Minibinder variants against a Chloroflexota acyl-CoA thioesterase

A glutamate projects from a β-strand of the target, an acyl-CoA thioesterase from a Chloroflexota bacterium, and the starting 63-residue minibinder meets it with a tyrosine and an arginine. All structures and outcomes here are computed predictions about the interface, not measurements.

Target sequence: MPKRDFRFKHRLRVRWGECDAQGIVFNAQYMNYIEVAQAEYFRNLGMRHYSEEIRRRFDLATVKATLEYMAPTRVDDLLDIYTRVSRLGNSSITFVTEMYLSGQDAPCNKGEVIYANFDVATGVPRRIPDDIREMIKGFEGDLD

Starting binder: SPVIVYDPETGEYIVDQREVLVRRKGGLYPFTVSLIAYRDPETGEIRTRLVIELDPARVRKLN

Predicted starting complex, target first:
Amino acid sequence: MPKRDFRFKHRLRVRWGECDAQGIVFNAQYMNYIEVAQAEYFRNLGMRHYSEEIRRRFDLATVKATLEYMAPTRVDDLLDIYTRVSRLGNSSITFVTEMYLSGQDAPCNKGEVIYANFDVATGVPRRIPDDIREMIKGFEGDLD
Amino acid sequence: SPVIVYDPETGEYIVDQREVLVRRKGGLYPFTVSLIAYRDPETGEIRTRLVIELDPARVRKLN
């Protein structure tokens, strides 16, 4: 059911350096998996969101991240990371992530991350550019 | 750090809370990181949630 709400998935294999001495993925590592999947999400839309050209007008800062830990993952596991945008505000964007061990129907991790398009020079959030908004809406369909 | 704050409206405990000051992109970002324990209402299991928050007004520009 939840997988059907997503139009984008990135698969990765858990590596030794991401795990503790027992081969279990560190809790903090899941934020890195989320960020990797978001980068691939934007790449899938044709955008290199880390490029200087894009970051000049669209530069996301985390406002809130919430991670739910449901089952451990281990070195050499294949992880399917489903990512979607659930909301576009004027200056904010909310990503939802669900992670599954390959072949399983229950998620091992869920994440929600709220970003603001933030300009450090002025100290205030700024509008998400209209071209980027239309790109995301075109991919996700109904947002609001 | 083992200061436990109970929320009777939600039934949740803040088990640990830290401010983490992150330097990046020419600014200082004071994140609040909360570890929350709760009972999953569907399964009855005790679970944890990690919450990371930033008030953008508290970001300081580095010159």

That glutamate is target Glu68, and its partners are binder Tyr38 and Arg49. The binder's fourth strand runs alongside the target strand, with Leu50, Ile52 and Leu54 making backbone hydrogen bonds to target Leu67, Ala65 and Val63. Each candidate is built on the working design, the best so far. Residues belong to the binder unless identified as the target's.

Candidate 1. Y38R/E53F, binder against the target: a predicted regression from the starting design. Tyr38 hydrogen-bonds to target Glu68 and Glu53 rests against target Lys64, but the variant cannot be placed reliably, so its contacts are unknown. Phenylalanine may be a poorer neighbour for lysine than glutamate is, though either change could be responsible. Neither is kept.

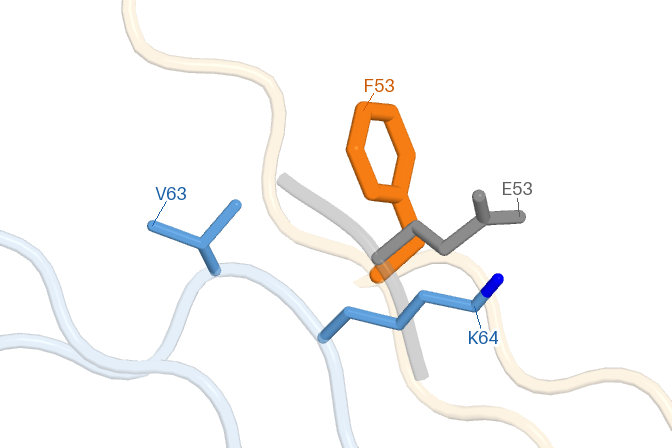
E53F near target Val63 and Lys64, with the old side chain in gray, the new one in orange and target residues in blue. Throughout, dashed lines are the polar contacts of just the one model drawn; the text counts only contacts that most of the models share.

Candidate 2. The Y38K/I52L variant is predicted to bind less strongly than the working design. Lysine replaces the tyrosine that bonds to target Glu68, and leucine replaces the isoleucine lying against target Ala65. No dependable binding arrangement emerges. Losing the tyrosine may matter, as may losing a β-branched residue well suited to a strand. Both changes are dropped.

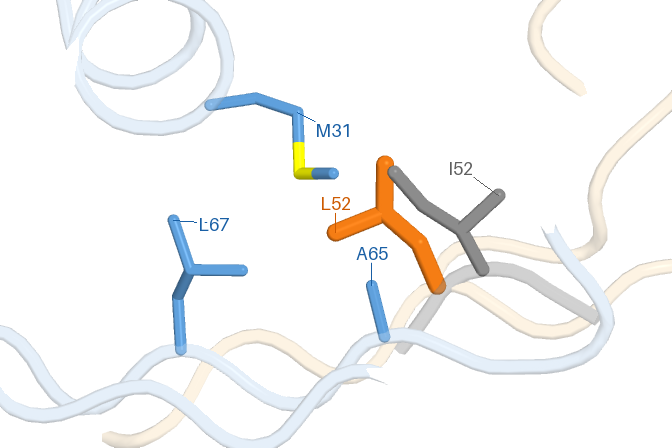
I52L beside target Met31, Ala65 and Leu67.

Candidate 3. Introducing R49K is predicted to raise binding to the target. Arg49, on the fourth strand, touches target Thr66 and forms a salt bridge with target Glu68, whereas Lys49 simply lies against that glutamate. Elsewhere, Arg24 gains a salt bridge to target Asp59, Leu54 settles against target Val63, and Lys61 hydrogen-bonds to the backbone of target Thr122. The smaller cation may let the whole binder seat better, outweighing the lost bridge. R49K enters the working design.

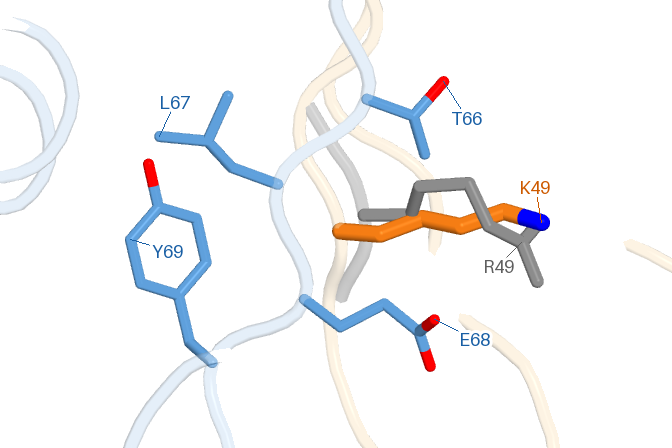
R49K with target Thr66, Leu67, Glu68 and Tyr69.

Candidate 4. L50W/E53W, binder against the target: a large predicted regression from the working design. Leu50 pairs with the backbone of target Leu67 and leans on target Tyr69, while Glu53 contacts target Lys64. With tryptophan at both positions, the binder's placement becomes uncertain. The bulky rings plausibly obstruct strand pairing, although their effects cannot be separated. The pair is set aside.

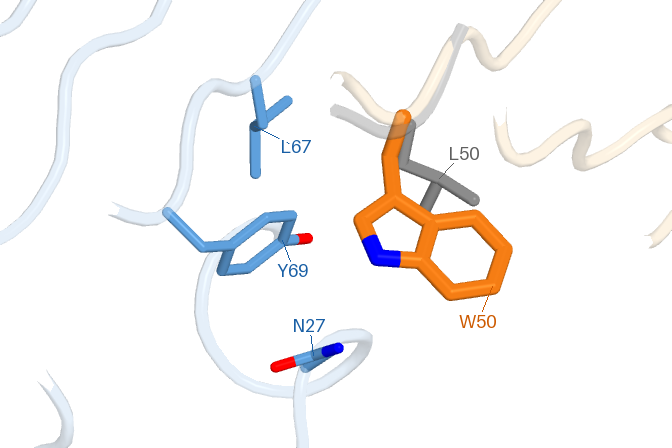
L50W among target Asn27, Leu67 and Tyr69.

Candidate 5. The F31Y variant is expected to bind more strongly than the working design. Phe31, on the third strand, lays its ring against target Thr62. Tyr31 preserves that contact and adds a hydrogen bond to the same residue's backbone. The hydroxyl is the only chemical difference, so the gain probably comes from satisfying a polar backbone group at no cost in packing. F31Y is carried forward.

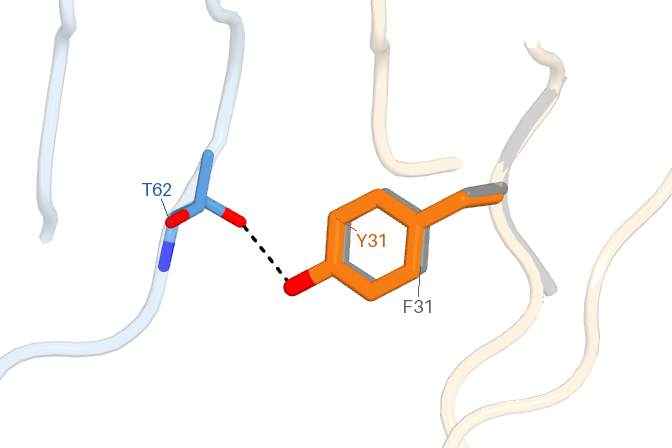
F31Y next to target Thr62.

Candidate 6. Introducing R24K/L50E/I52V is predicted to lower binding sharply. In the working design, Arg24 bridges to target Asp59 and touches target Ala61, Leu50 meets target Tyr69, and Ile52 meets target Ala65. The variant has no trustworthy docked structure. A charge at position 50 and a smaller side chain at 52 could both undermine packing along the paired strands, but no single change is isolated. None is retained.

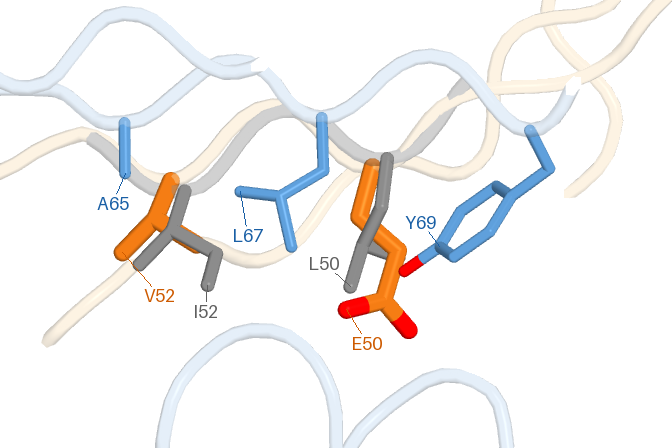
L50E/I52V, overlaid on the earlier design's pose, with target Ala65, Leu67 and Tyr69.

Candidate 7. K25V, binder against the target: essentially no predicted difference from the working design. Lys25 sits in a loop and at this stage rests against target Val120, as valine also does. A short hydrocarbon side chain apparently serves this contact as well as lysine's long one. Lys25 stays.

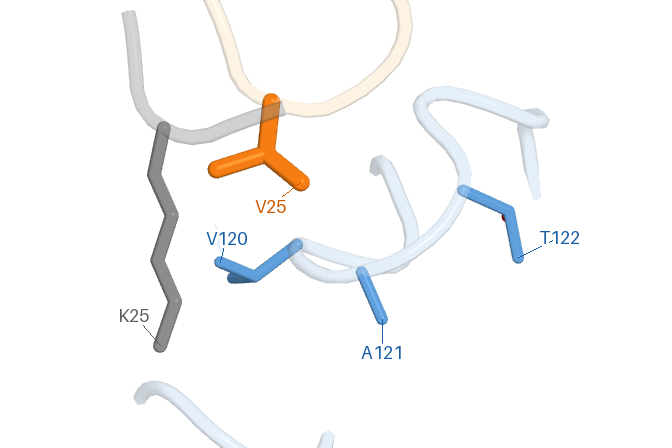
K25V near target Val120, Ala121 and Thr122.

Candidate 8. The G27W/Y29F variant is predicted to bind far more strongly than the working design. On the third strand, Gly27 has no consistent target contact and Tyr29 only grazes target Phe118. Trp27 now spreads across target Phe118, Thr122 and Gly123 and hydrogen-bonds to the backbone of target Val120, while Phe29 packs against target Ala61 and Phe118. Lys25 also regains a salt bridge to target Asp59, though near the like charge of target Arg55. Aromatic cover over a scarcely used target loop likely explains the gain. The credit belongs to the pair, and both join the working design.

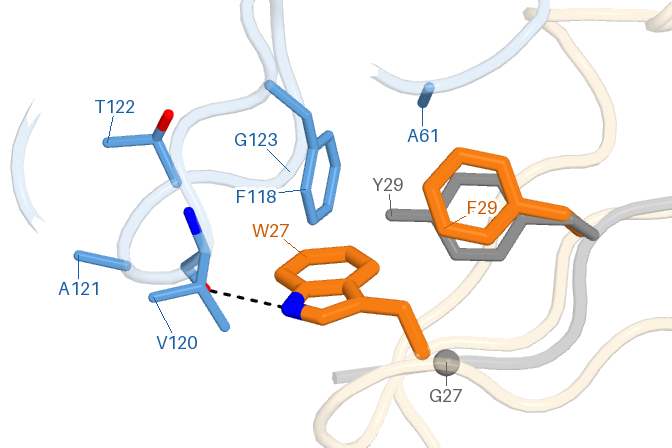
G27W/Y29F with target Ala61, Phe118, Val120, Ala121, Thr122 and Gly123.

Candidate 9. Introducing I4V/K25G is expected to leave binding about intact. Position 4, on the first strand, has no lasting target contact with either side chain. Gly25 gives up the salt bridge to target Asp59 and only brushes target Val120, and Phe29 loses contact with target Ala61. Relief of repulsion from target Arg55 may offset these losses. The working design stands.

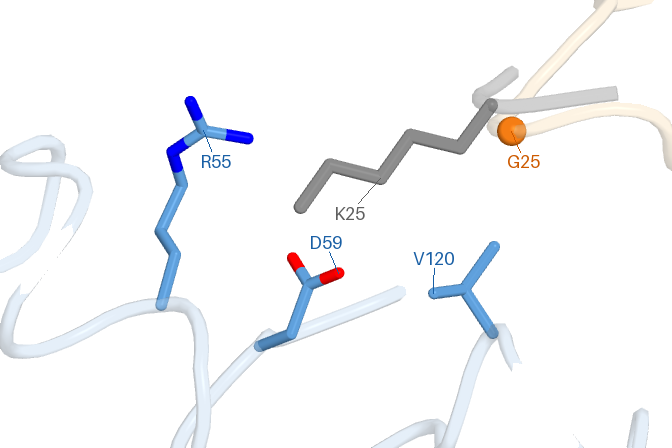
K25G with target Arg55, Asp59 and Val120.

Candidate 10. Y13A, binder against the target: no appreciable shift from the working design in predicted binding. Neither tyrosine nor alanine at this second-strand position engages the target consistently, which suggests that the interface does not need the ring. The change is not adopted from this candidate.

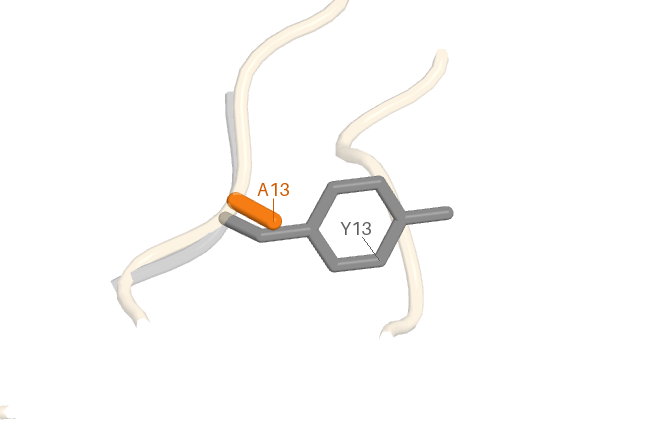
Y13A, with no target residue near enough to draw.

Candidate 11. The K25R/F29W/I52T variant is predicted to bind far less strongly than the working design. Beforehand, Lys25 contacts target Asp59 and Val120, Phe29 fits against target Ala61 and Phe118, and Ile52 covers target Ala65. Afterwards, the complex is too uncertain to read. Tryptophan might crowd position 29, or threonine might be too polar for position 52, and a contribution from Arg25 cannot be excluded. All three changes are discarded.

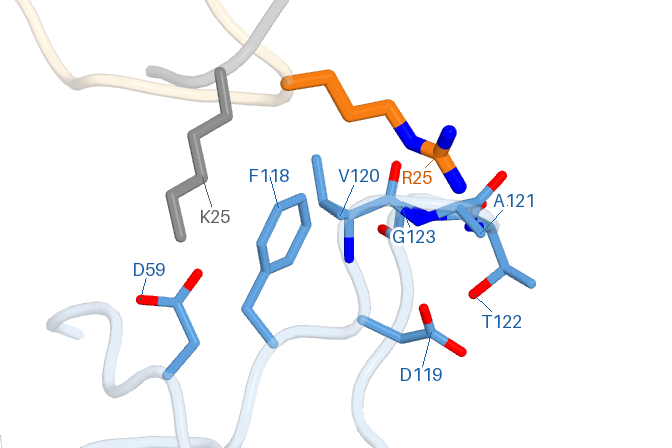
K25R, overlaid on the earlier design's pose, with target Asp59 and the target stretch from Phe118 to Gly123.

Candidate 12. Introducing L50T is predicted to leave binding much as it is. Thr50 maintains the backbone bond to target Leu67 and the packing against target Tyr69, and adds a hydrogen bond to that tyrosine. Threonine suits β-strands, and its new polar contact may roughly repay the hydrophobic surface lost with leucine. Leu50 remains.

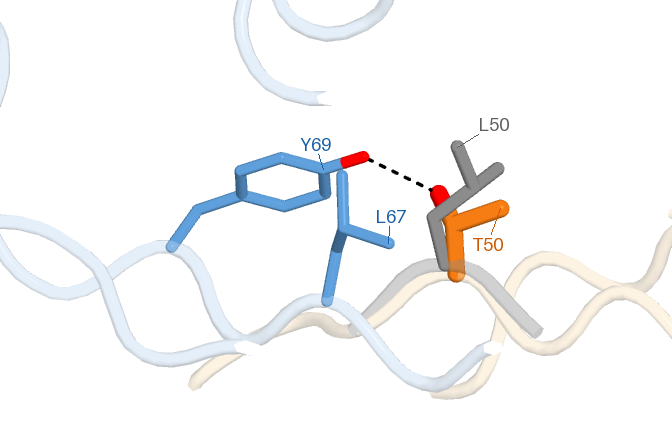
L50T beside target Leu67 and Tyr69.

Candidate 13. V5G, binder against the target: a computed result about level with the working design. Position 5 lies on the first strand and makes no persistent target contact before or after. Glycine often loosens a strand, but any such cost is not evident in the outcome. The working design is unaltered.

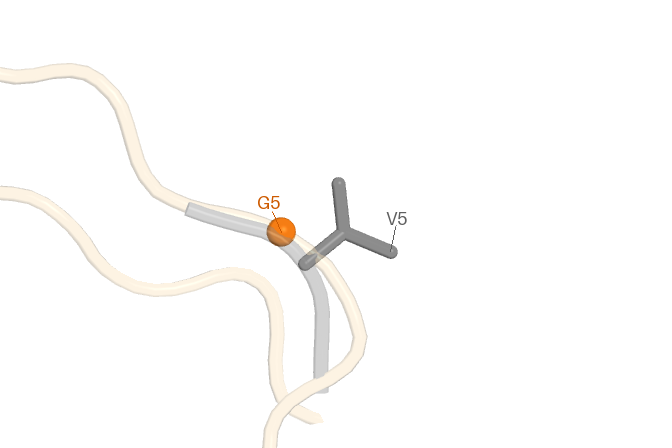
V5G, with no target residue within drawing range.

Candidate 14. The A37V variant is expected to bind far less strongly than the working design. Ala37, on the third strand, has no regular contact with the target, yet with valine there the binder cannot be positioned reliably. The contacts do not explain this. One possibility is that the binder's own fold has no room for a branched side chain here. Ala37 is kept.

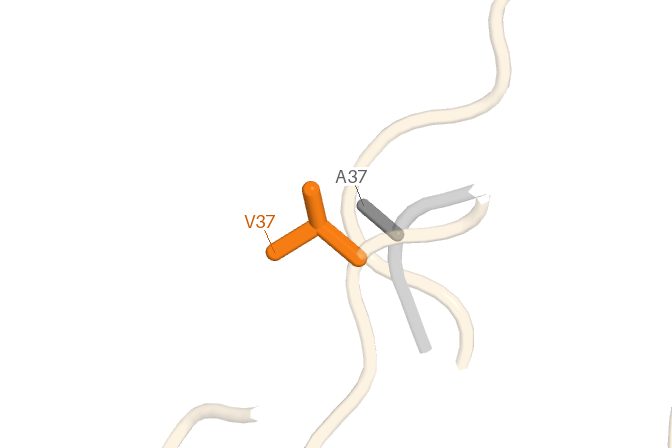
A37V, with no target residue close enough to show.

Candidate 15. Introducing P2E is predicted to leave binding essentially intact. Neither proline nor glutamate in this loop near the amino terminus holds a contact with the target, so the added charge and flexibility probably have little bearing on the interface. The change is not taken up.

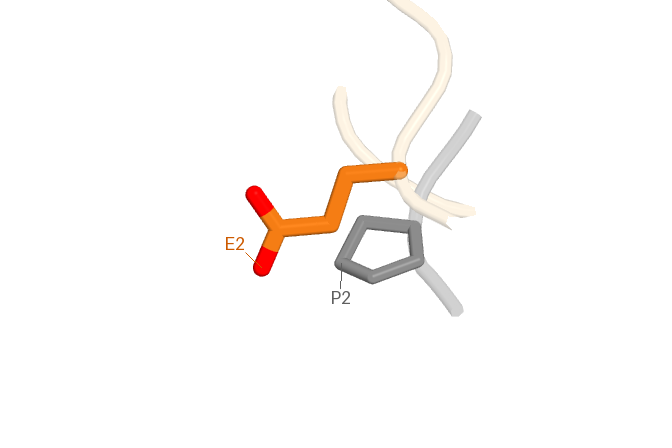
P2E, with no target residue near enough to appear.

Candidate 16. R24K/T48E, binder against the target: no clear predicted difference from the working design. Like arginine, Lys24 bridges to target Asp59, bonds to the backbone of target Leu60, touches target Ala61 and sits near target Arg55; it also reaches target Phe118. Glu48 preserves the backbone hydrogen bond that Thr48 makes with target Tyr69. Either cation seems adequate at position 24, and a main-chain bond need not depend on a particular side chain. Neither change is carried forward.

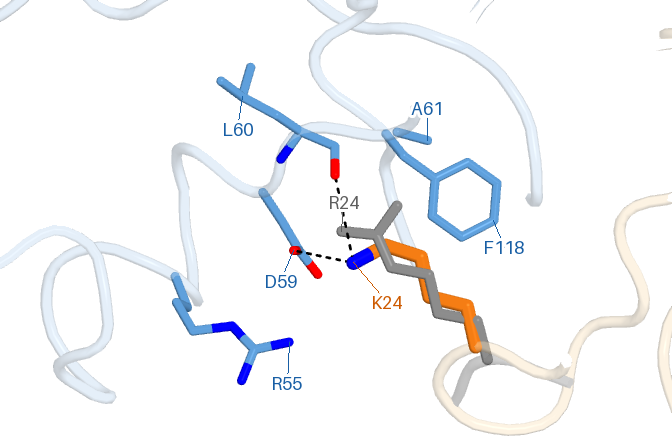
R24K among target Arg55, Asp59, Leu60, Ala61 and Phe118.

Candidate 17. The V5G/Y13A/P56A variant is predicted to bind more strongly than the working design. None of these positions contacts the target consistently, before or after, so the contacts offer no explanation. V5G and Y13A are each about neutral alone, which points to P56A or to the combination. Removing proline from the loop after the fourth strand might ease the backbone into place. All three enter the working design.

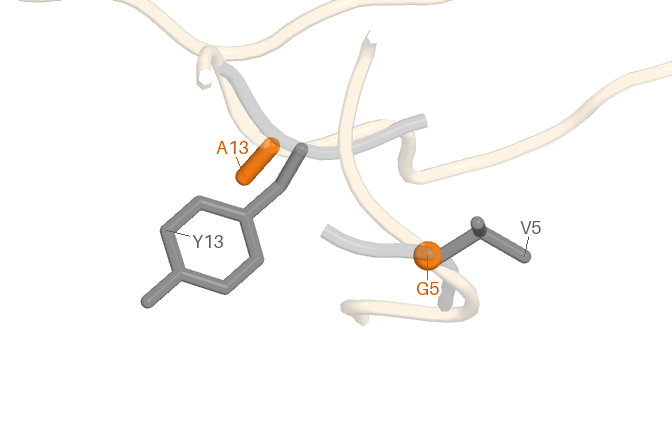
V5G/Y13A, with no target residue close enough to draw.

Candidate 18. Introducing K25D/R47F/K49M is expected to lower binding to the target. Asp25 still touches target Val120 and gains a salt bridge to target Arg55, but target Asp59 turns from a partner into a nearby like charge. Phe47 rests on target Met70 without arginine's hydrogen bond to its backbone. Met49 contacts target Thr66 instead of target Glu68, and Tyr38 stops packing against that glutamate. Thr48 gains contact with target Tyr69, apparently too little to offset the combined losses. The changes are dropped.

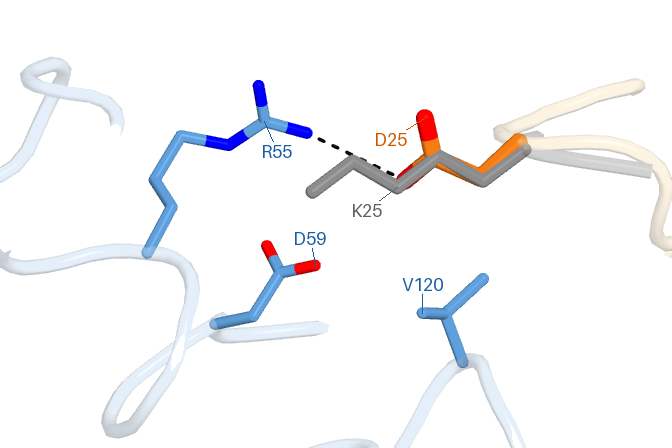
K25D with target Arg55, Asp59 and Val120.

The best design overall is candidate 17, which carries V5G/Y13A/G27W/Y29F/F31Y/R49K/P56A. Its interface is modelled with confidence, and its predicted binding is far better than that of the start.

Final binder: SPVIGYDPETGEAIVDQREVLVRRKGWLFPYTVSLIAYRDPETGEIRTKLVIELDAARVRKLN

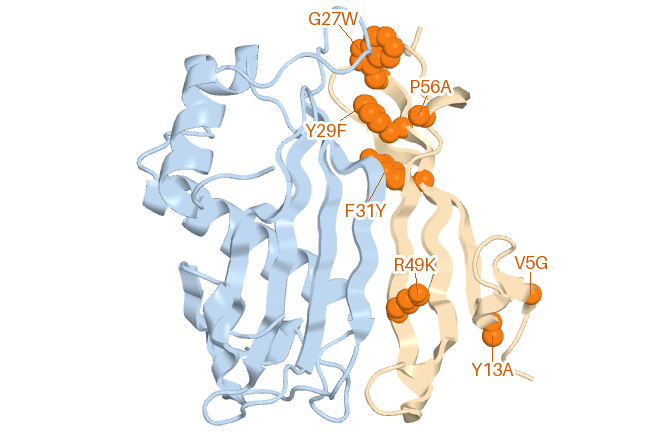
The whole final complex, with the target in pale blue, the binder in pale orange and side chains that differ from the start as orange spheres.

The predictions favor a binder that pairs a strand with target Val63 through Tyr69, using the backbone at positions 48, 50, 52 and 54. Leucine or threonine serves at 50. Isoleucine is the safest choice at 52, since every candidate replacing it fares worse, though always with other changes present. Beside that strand, the favored side chains are aromatic: Trp27 and Phe29 together around target Phe118, and Tyr31 bonding to the backbone of target Thr62.

On the polar flanks, the predictions favor a cation at 24 facing target Asp59, Tyr38 and Lys49 at target Glu68, Arg47 at target Met70, and Glu53 beside target Lys64. Position 25 accepts lysine, valine or glycine. They disfavor valine in place of Ala37 and, on the weaker evidence of combined changes, bulky aromatics at 50 or 53, glutamate at 50, cations at 38, and nonpolar replacements for the basic residues at 47 and 49.